Questions and answers on a minibinder for a bacterial nucleotidyltransferase domain

The target, a nucleotidyltransferase domain-containing protein from the Bacteroidota/Chlorobiota group, has this sequence: MPYGLSENILRQLTAVFDKYIQINEVILYGSRAKGNYNEGSDIDLTIVGDQLDFSILQQVNTDIDQLNLPWLFDISDYKTINNKKLIDHINRVGITIYKEEQ

The starting binder, a minibinder of 71 residues, has this one: MTKEELKKAIEEAKEQGRKSPKLAINNLRLIVKYGGEFISELIKEMVKKEGKSLEEILKEIIELYEEVKNN

Computed backbone of the complex, before any changes:
């Protein structure tokens, strides 16, 4: 199970992301991306897209919640991240779990 | 994001917390990221109005707000 996420869980997440044309890419980072996690670790995601806004990300949170997964999700818009250390971390260890095909 | 949109989002997260604590937490995280200068003002309003269960949500907002400022 990569990052502590089964293929079934990744398919469920992909089905959520596919609903949003604004989502170009979803990147997993944090402890799960580094491999230093436990079963209860949060799922840290940053989303790449040109026309993302609060409303879209709020709806994504709602859709993920309906999956009834046992973890908290910390979801962000990559474009809005200002912390240099966080950007460097994501660029170094981030794992793309979803990418929209052309 | 406008002050009115933030107020609406916080009210929705408060209501959600009764049925889905995970969704409320995930949305509060998002609110803190988008809230900017209005978050402090809204925290004060929530503290004035809230009973026991909302104290937990307010504590999480304050913690998330400080995390965002340090990130």
């Amino acid at each position: 199970m990569p990052y502590g996420l089964s293929e079934n869980i990744l398919r469920q997440l992909t089905a959520v992301f596919d609903k949003y044309i604004q989502i170009n890419e979803v990147i997993l980072y944090g402890s799960r991306a580094k491999g230093n996690y436990n079963e209860g670790s949060d799922i840290d995601l940053t989303i790449v897209g040109d026309q993302l806004d609060f409303s879209i990300l709020q709806q994504v949170n709602t859709d993920i919640d309906q999956l009834n997964l046992p973890w908290l999700f910390d979801i962000s818009d990559y474009k809005t991240i200002n912390n240099k250390k966080l950007i460097d971390h994501i660029n170094r260890v981030g794992i793309t779990i979803y990418k929209e095909e052309q | 994001m406008t002050k009115e949109e933030l107020k609406k989002a916080i009210e929705e997260a408060k209501e959600q917390g009764r049925k889905s604590p995970k969704l409320a937490i995930n949305n509060l995280r998002l609110i803190v990221k988008y809230g900017g200068e209005f978050i402090s003002e809204l925290i004060k309003e929530m503290v004035k109005k809230e009973g026991k269960s909302l104290e937990e949500i307010l504590k999480e907002i304050i913690e998330l707000y400080e995390e965002v400022k340090n990130n």

Where does the binder sit? It covers a patch of the target made of helix residues F54, L57, Q58, N61, T62 and D65, strand residues F73 to D77, and loop residues D42, D53 and L69 to L72. The patch mixes greasy side chains with several acids. Most of the binder's contacts come from its second helix, K22 to Y34, with help from M1 and A9.

How are the answers known? Both the structures and the verdicts on binding are computed, by a model that scores predicted interfaces, and nothing here is measured. Each candidate is compared with the parent, the best design so far, which at first is the starting binder.

How would you classify the effect of K22R + N27D on binding to the target: increased, decreased or unchanged? Decreased, and by a wide margin in the prediction, so the parent stays. In the parent, K22 lies against the target's L72, and N27 hydrogen-bonds to the target's N61. The model gives no trustworthy placement for R22 or D27. K22R keeps the positive charge, while N27D trades a neutral amide for an acid, and losing that amide may be part of the cost. The pair can't be separated.

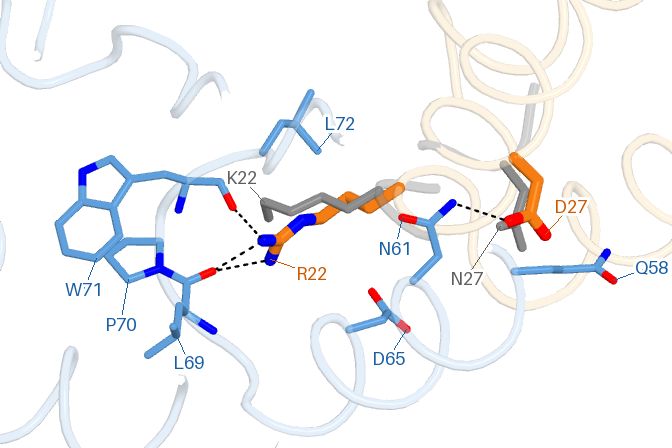
K22R + N27D, with the old side chains in gray, the new ones in orange and target residues Q58, N61, D65, L69, P70, W71 and L72 in blue. Each close-up shows one of several predicted models, with close polar atoms joined by dashes; some don't hold up in repeat predictions, and the text doesn't count them.

What is your verdict on I25V + N26K: a help, a hindrance, or neither? A hindrance, and a large one as predicted; the parent is kept. I25 rests on the target's L72. N26 does more: its side chain hydrogen-bonds to the backbone of F73 and touches that residue, while its own backbone bonds to N61. Neither new residue is placed reliably. Perhaps the long, charged lysine can't stand in for the short, neutral asparagine, though I25V also trims a greasy contact.

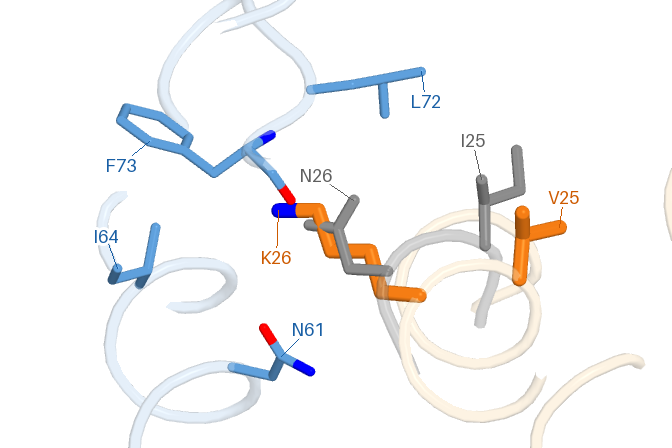
I25V + N26K, drawn with target residues N61, I64, L72 and F73.

Could you say whether K22I + L23N is a favourable change for binding the target? No, it is strongly unfavourable by the model's reckoning, and the parent is unchanged. K22 contacts L72, and its neighbour L23 nestles against N61 and D65 on the target's helix. The modelled pose is too uncertain to show what I22 and N23 do instead. The two mutations swap character, one turning a charged residue greasy and the other a greasy residue polar. Loss of the leucine side chain is a plausible reason, but the pair doesn't prove it.

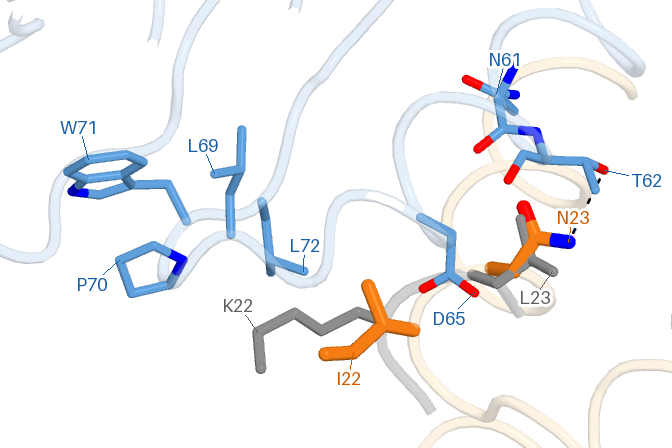
K22I + L23N, drawn with target residues N61, T62, D65, L69, P70, W71 and L72.

Does I25L + L30S make the association between binder and target less stable? Yes, the prediction is that it becomes much less stable, so the parent remains. L30 covers F54, L57 and Q58 of the target, while I25 meets L72. No dependable contacts can be read for L25 or S30. Serine is small and polar, so L30S probably leaves the greasy surface of F54 and L57 poorly covered. I25L is a milder swap between greasy residues of equal size, but its share is unknown.

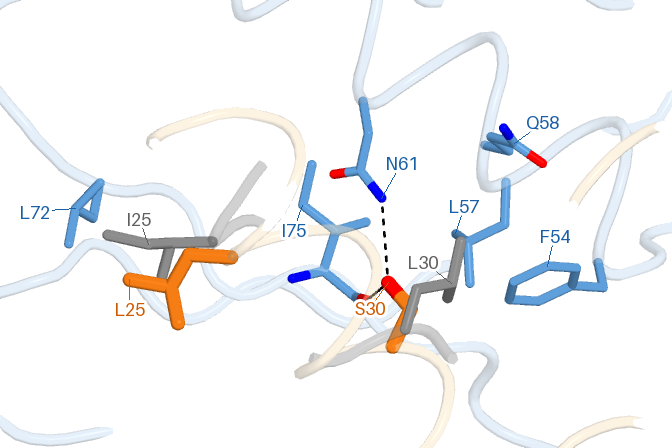
I25L + L30S, drawn with target residues F54, L57, Q58, N61, L72 and I75.

After M1K + I31L, is the binding to the target going down? Yes, it goes down, and the predicted fall is large; the parent holds its place. Both M1 and I31 touch the same target residue, F54, from different parts of the binder. How K1 and L31 would meet it can't be told from the model. M1K puts a charge where a greasy side chain faced an aromatic ring, which may well hurt. I31L keeps the greasy character and changes only the shape.

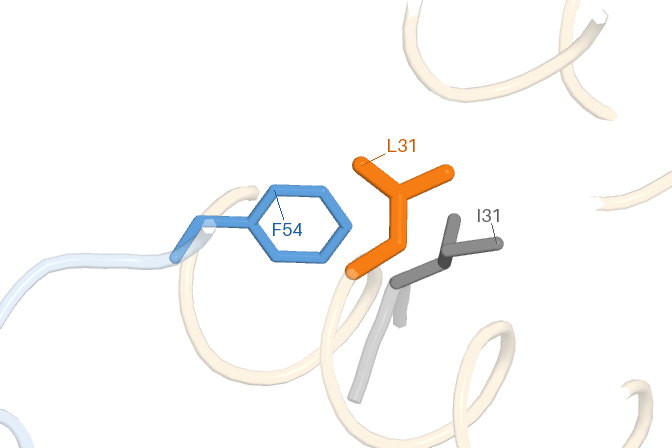
The I31L part of M1K + I31L, drawn with target residue F54.

Were the binder to carry E15K + K33R, how would it fare against the parent? Likely worse, by a plain margin in the prediction, so it isn't carried forward. E15 has no steady contact with the target, and neither does K15. K33 forms a salt bridge with the target's D74 and touches S76; R33 keeps both and adds a hydrogen bond to the backbone of I75. Elsewhere, K22 bonds to the backbone of L69, R29 gains a salt bridge with D74, and Y34 bonds to D77. Against that, I25 loses L72 and N26 no longer touches F73. The count of polar contacts therefore doesn't explain the result, though the lost greasy contact may contribute.

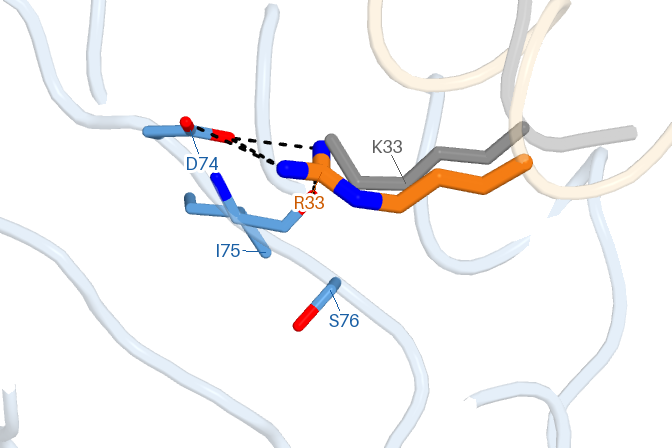
The K33R part of E15K + K33R, drawn with target residues D74, I75 and S76.

Would you classify the effect of N27F + K33E as increased, decreased or unchanged binding? Decreased, with a large predicted loss, and the parent stands. N27 hydrogen-bonds to the target's N61, and K33 pairs its positive charge with D74. The new side chains have no settled position in the model. K33E would set an acid where a base faced an acid, so repulsion is a likely part of the trouble. N27F also gives up a polar side chain, and the two effects are not isolated.

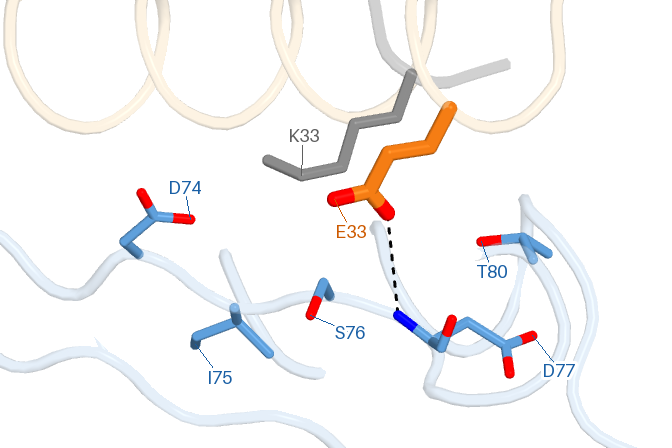
The K33E part of N27F + K33E, drawn with target residues D74, I75, S76, D77 and T80.

And I10L + G17A: a help, a hindrance, or neither? A help, with a plain predicted gain, and this candidate becomes the new parent. Both positions are in the binder's first helix, and neither old nor new residue has a steady contact with the target. The contacts therefore don't account for the gain. Alanine generally suits a helix better than glycine does, so a steadier first helix is one possible reason, but I10L came along with it and may matter too.

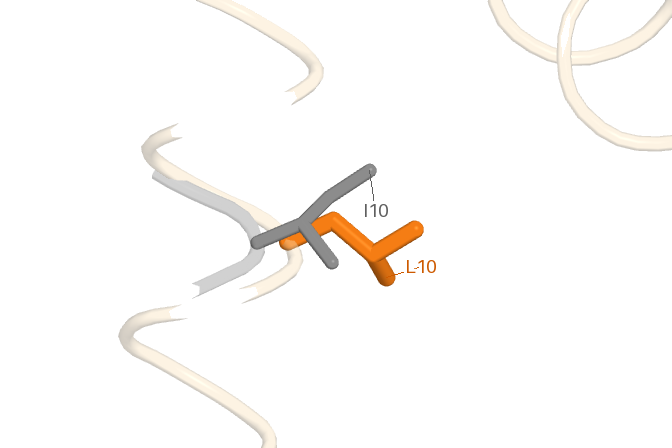
The I10L part of I10L + G17A, with no target residue close enough to be drawn.

Is T2S + M46A, made on the new parent, a favourable change? Yes, it is favourable in the prediction, again by a plain margin, and it becomes the parent in turn. T2 lies in the opening loop and M46 in the third helix, and none of the residues involved, old or new, steadily meets the target. The one loss noted is at Y34, which no longer touches D53. Both mutations make a side chain smaller, but nothing in the contacts says why that should help.

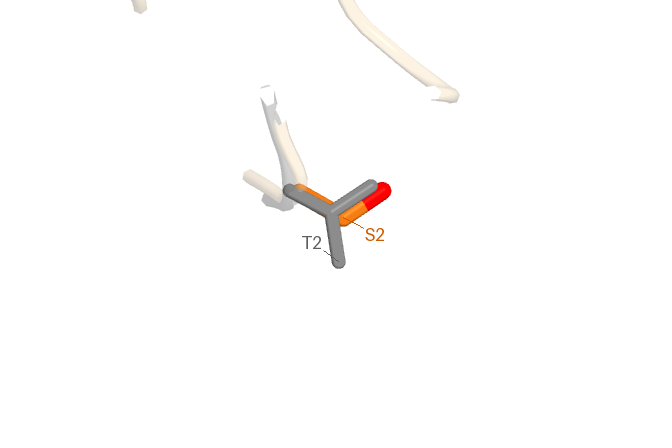
The T2S part of T2S + M46A, with no target residue close enough to be drawn.

Does A13L + K14A make the association less stable? Yes, it is predicted to be less stable, clearly though not drastically, and the parent is kept. Both residues are in the first helix without steady contact to the target, before or after. Elsewhere S20 gains a hydrogen bond to D65, while R29 and K33 gain bonds to the backbones of F73 and I75. R29 gives up its contact with L72. More hydrogen bonds and a lower ranking sit side by side, and the contacts leave the reason open.

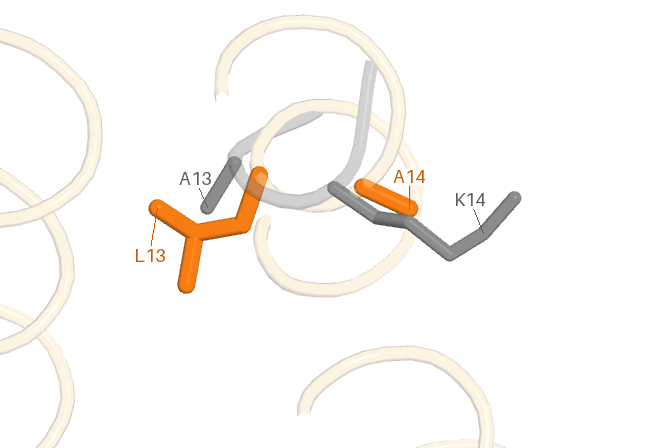
A13L + K14A, with no target residue close enough to be drawn.

If L23R + R29Q is introduced, does the binding go down or up? It goes down, far down according to the model, and the parent is retained. L23 sits against N61 and D65. R29 forms a salt bridge with the target's D42 and also lies along L72 and D74. Neither replacement gets a believable pose. Glutamine carries no charge, so R29Q removes the partner D42 had, a likely loss. L23R adds a charge near D65, yet that possible attraction doesn't rescue the pair.

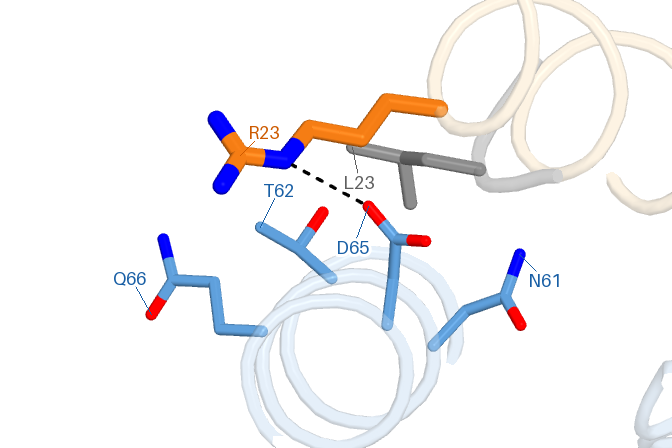
The L23R part of L23R + R29Q, drawn with target residues N61, T62, D65 and Q66.

How would the binder fare with A13L + A17G, compared with the parent? Likely much worse, so the parent is unchanged. A17G undoes a mutation the parent already carries, and A13L appears here with a different partner than before. Neither position steadily contacts the target. S20 gains a hydrogen bond to D65, and R29 loses L72, small shifts that don't explain so large a predicted drop. Glycine's tendency to loosen helices is a possible reason, and it agrees with the earlier gain that included G17A.

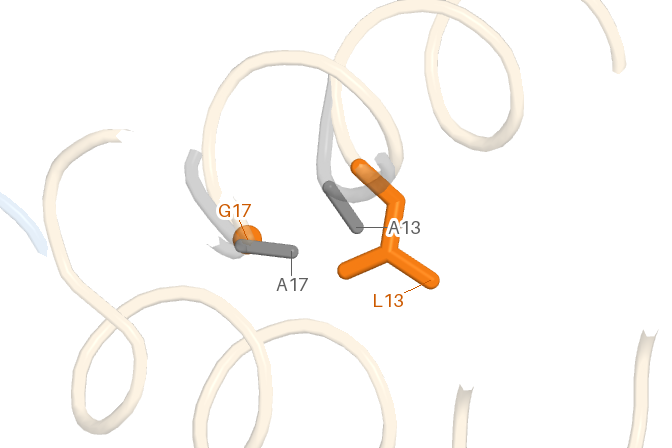
A13L + A17G, with no target residue close enough to be drawn.

What is the effect of K22Y + L30V on binding: increased, decreased or unchanged? Decreased, and heavily so in the prediction; the parent stays in place. K22 borders L72, and L30 spans F54, L57 and Q58. The model can't settle where Y22 and V30 go. Valine is greasy like leucine but smaller, so L30V may cover less of that surface. K22Y exchanges a charged chain for an aromatic one, and its part in the loss can't be separated.

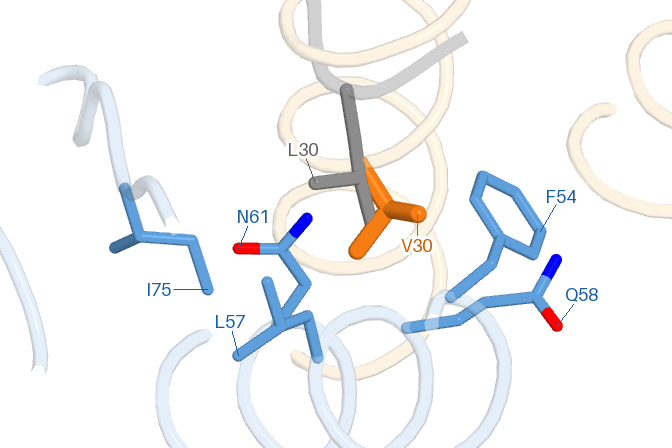
The L30V part of K22Y + L30V, laid onto the earlier design's pose, with target residues F54, L57, Q58, N61 and I75.

May I have your verdict on R29A + L30V, help or hindrance? A hindrance, with another large predicted drop, and the parent goes on unchanged. Here L30V returns with a new partner. R29 supplies the salt bridge to D42 and contacts L72 and D74; alanine is short and uncharged, so it can't form that bridge. L30 again faces F54, L57 and Q58. Contacts for the new pair aren't reliable enough to describe. Lost charge and lost greasy bulk could both contribute.

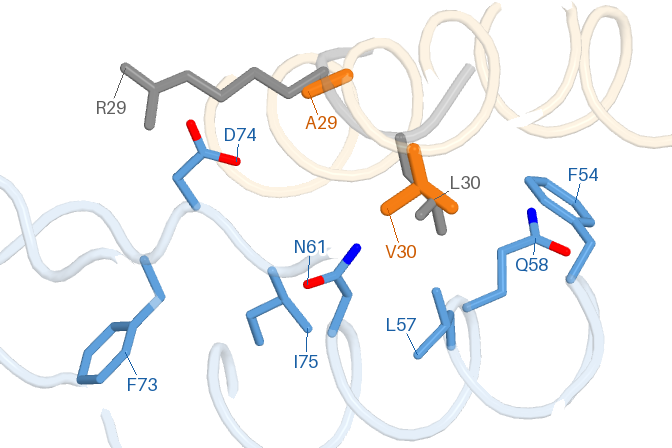
R29A + L30V, drawn with target residues F54, L57, Q58, N61, F73, D74 and I75.

Would A9D + N26I be favourable for binding the target? No, it is strongly unfavourable as modelled, and the parent is kept. A9, in the first helix, touches F54, and N26 bonds through its side chain to the backbone of F73. The positions of D9 and I26 remain unresolved. Isoleucine can't make a side-chain hydrogen bond, so N26I most likely forfeits that link, and A9D sets a charge beside an aromatic residue. Either might be enough, but the candidate tests only the two together.

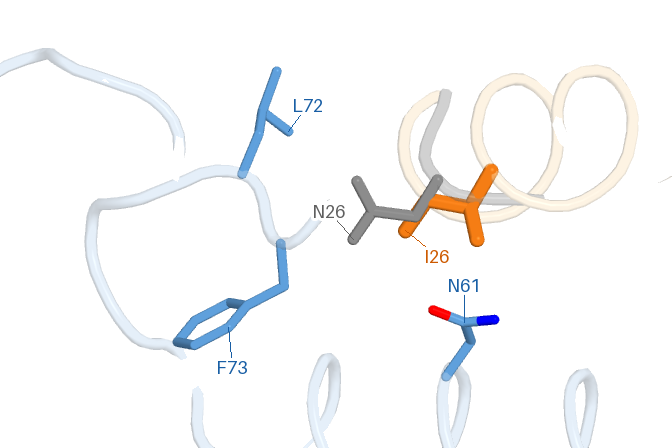
The N26I part of A9D + N26I, drawn with target residues N61, L72 and F73.

Is the complex less stable with L23Y + L30R? Yes, much less stable by prediction, and the parent survives. Two leucines of the second helix change at once: L23, which meets N61 and D65, and L30, which meets F54, L57 and Q58. The model offers no firm picture of Y23 or R30. L30R places a charged chain where a greasy one met F54 and L57, a likely mismatch. Tyrosine at 23 is bulkier than leucine, but its own effect is hidden.

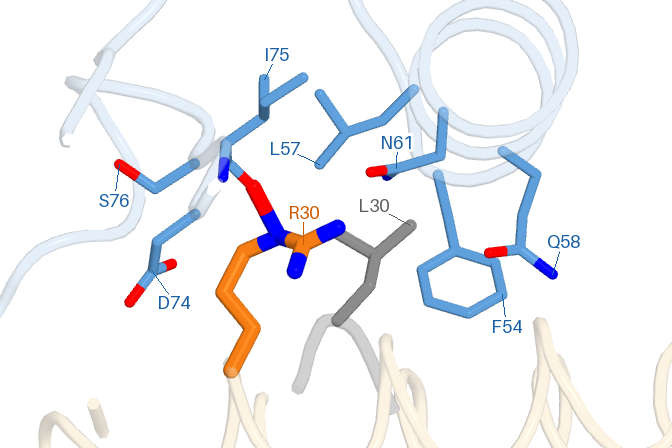
The L30R part of L23Y + L30R, drawn with target residues F54, L57, Q58, N61, D74, I75 and S76.

With M1K + L23I, does the binding hold level? No, it drops a long way in the prediction, and the parent remains. M1K is seen again, this time beside a gentle-looking mutation. M1 touches F54, and L23 touches N61 and D65. Again, the replacements have no pose worth trusting. Since isoleucine is as greasy as leucine, the charge at position 1 is the more obvious suspect, yet a change of shape at position 23 can't be excluded.

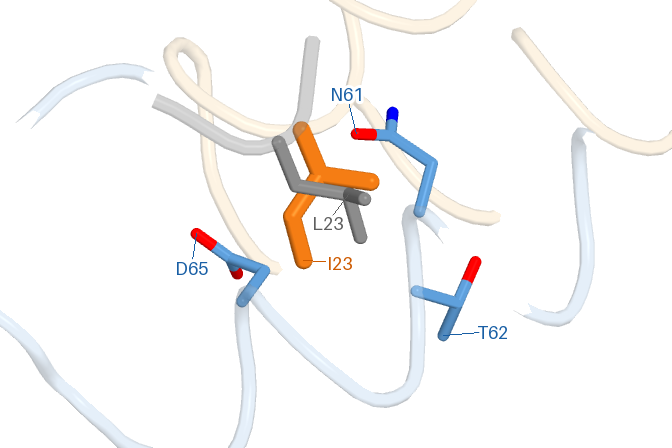
The L23I part of M1K + L23I, drawn with target residues N61, T62 and D65.

Suppose the binder carries I43V + K59E; is it better or worse than the parent? Likely better, by a plain predicted margin, and it takes over as the parent. I43 is in the third helix and K59 in the fourth, and neither position has a steady contact with the target before or after. I43V trims a greasy side chain slightly, and K59E reverses a charge away from the interface. No contact explains the gain, and the two mutations can't be given separate credit.

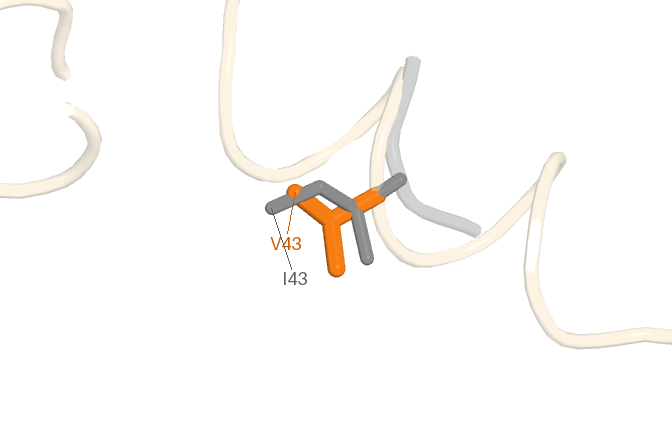
The I43V part of I43V + K59E, with no target residue close enough to be drawn.

And how would you classify N27K + R29E, made on this newest parent? Binding is decreased, with a large predicted loss, so the parent stays. This time the contacts can be read. N27 gives up its hydrogen bond to N61; K27 touches Q58, bonds to it through its backbone, and bonds to T62. R29 loses its salt bridge with D42, and E29 ends up close to D74, acid near acid. S20 bonds to D65, K22 bonds to the backbone of L69, and L23 reaches T62, but E12 loses its bond to Q58, K22 loses P70 and I25 loses L72. The reversed charge at position 29 is the likeliest cause, although N27K may share it.

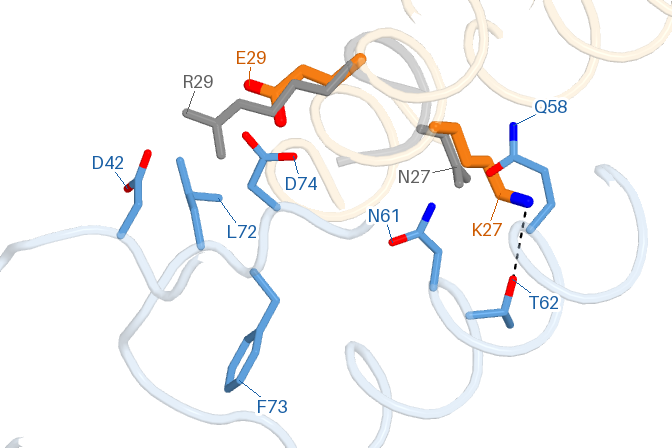
N27K + R29E, drawn with target residues D42, Q58, N61, T62, L72, F73 and D74.

Which design is the best overall? It is the parent left standing, the starting binder with T2S, I10L, G17A, I43V, M46A and K59E, and it is predicted to be far better than the start: MSKEELKKALEEAKEQARKSPKLAINNLRLIVKYGGEFISELVKEAVKKEGKSLEEILEEIIELYEEVKNN

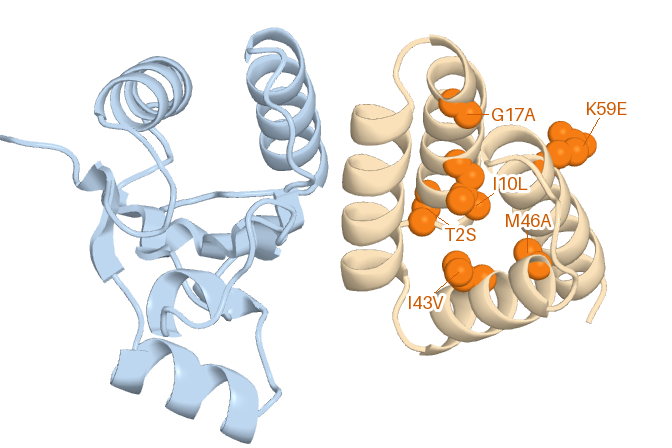
The whole final complex, with the target in pale blue, the binder in pale orange and the side chains that differ from the start as orange spheres.

So what does this target want from a binder? The predictions favor keeping the second helix's contact face as it is. Around the target's F54 and L57 they favor greasy side chains: L30 above all, since serine, valine and arginine there all come with large losses, supported by M1, A9 and I31. L23 and I25 also look best left alone; even swaps to other greasy residues appear only in losing pairs.

The acids ask for positive charge. R29 answers D42, and every candidate that removes its charge falls far behind. K33 answers D74, where glutamate comes with a large loss and arginine, which keeps the salt bridge, with a smaller one. Between these, N26 and N27 serve as short, neutral, polar residues facing F73 and N61, and no replacement tried at either is favored. K22, beside L72, has no successful substitute either.

What should be avoided? Acids facing D74, charges against F54, and small or polar residues in place of L30. The caution is that nearly all these mutations came in pairs, so the blame at any single position is an inference. Y34 and E12, which also touch the target, were never changed.

Where is there room to improve? Every predicted gain came from positions without steady target contact, in the opening loop and in the first, third and fourth helices. Such positions are not free of risk, as the losses with A13L show, and the contacts don't reveal why the gains arise. Still, the predictions favor holding the contact face steady and looking for improvement in the rest of the binder.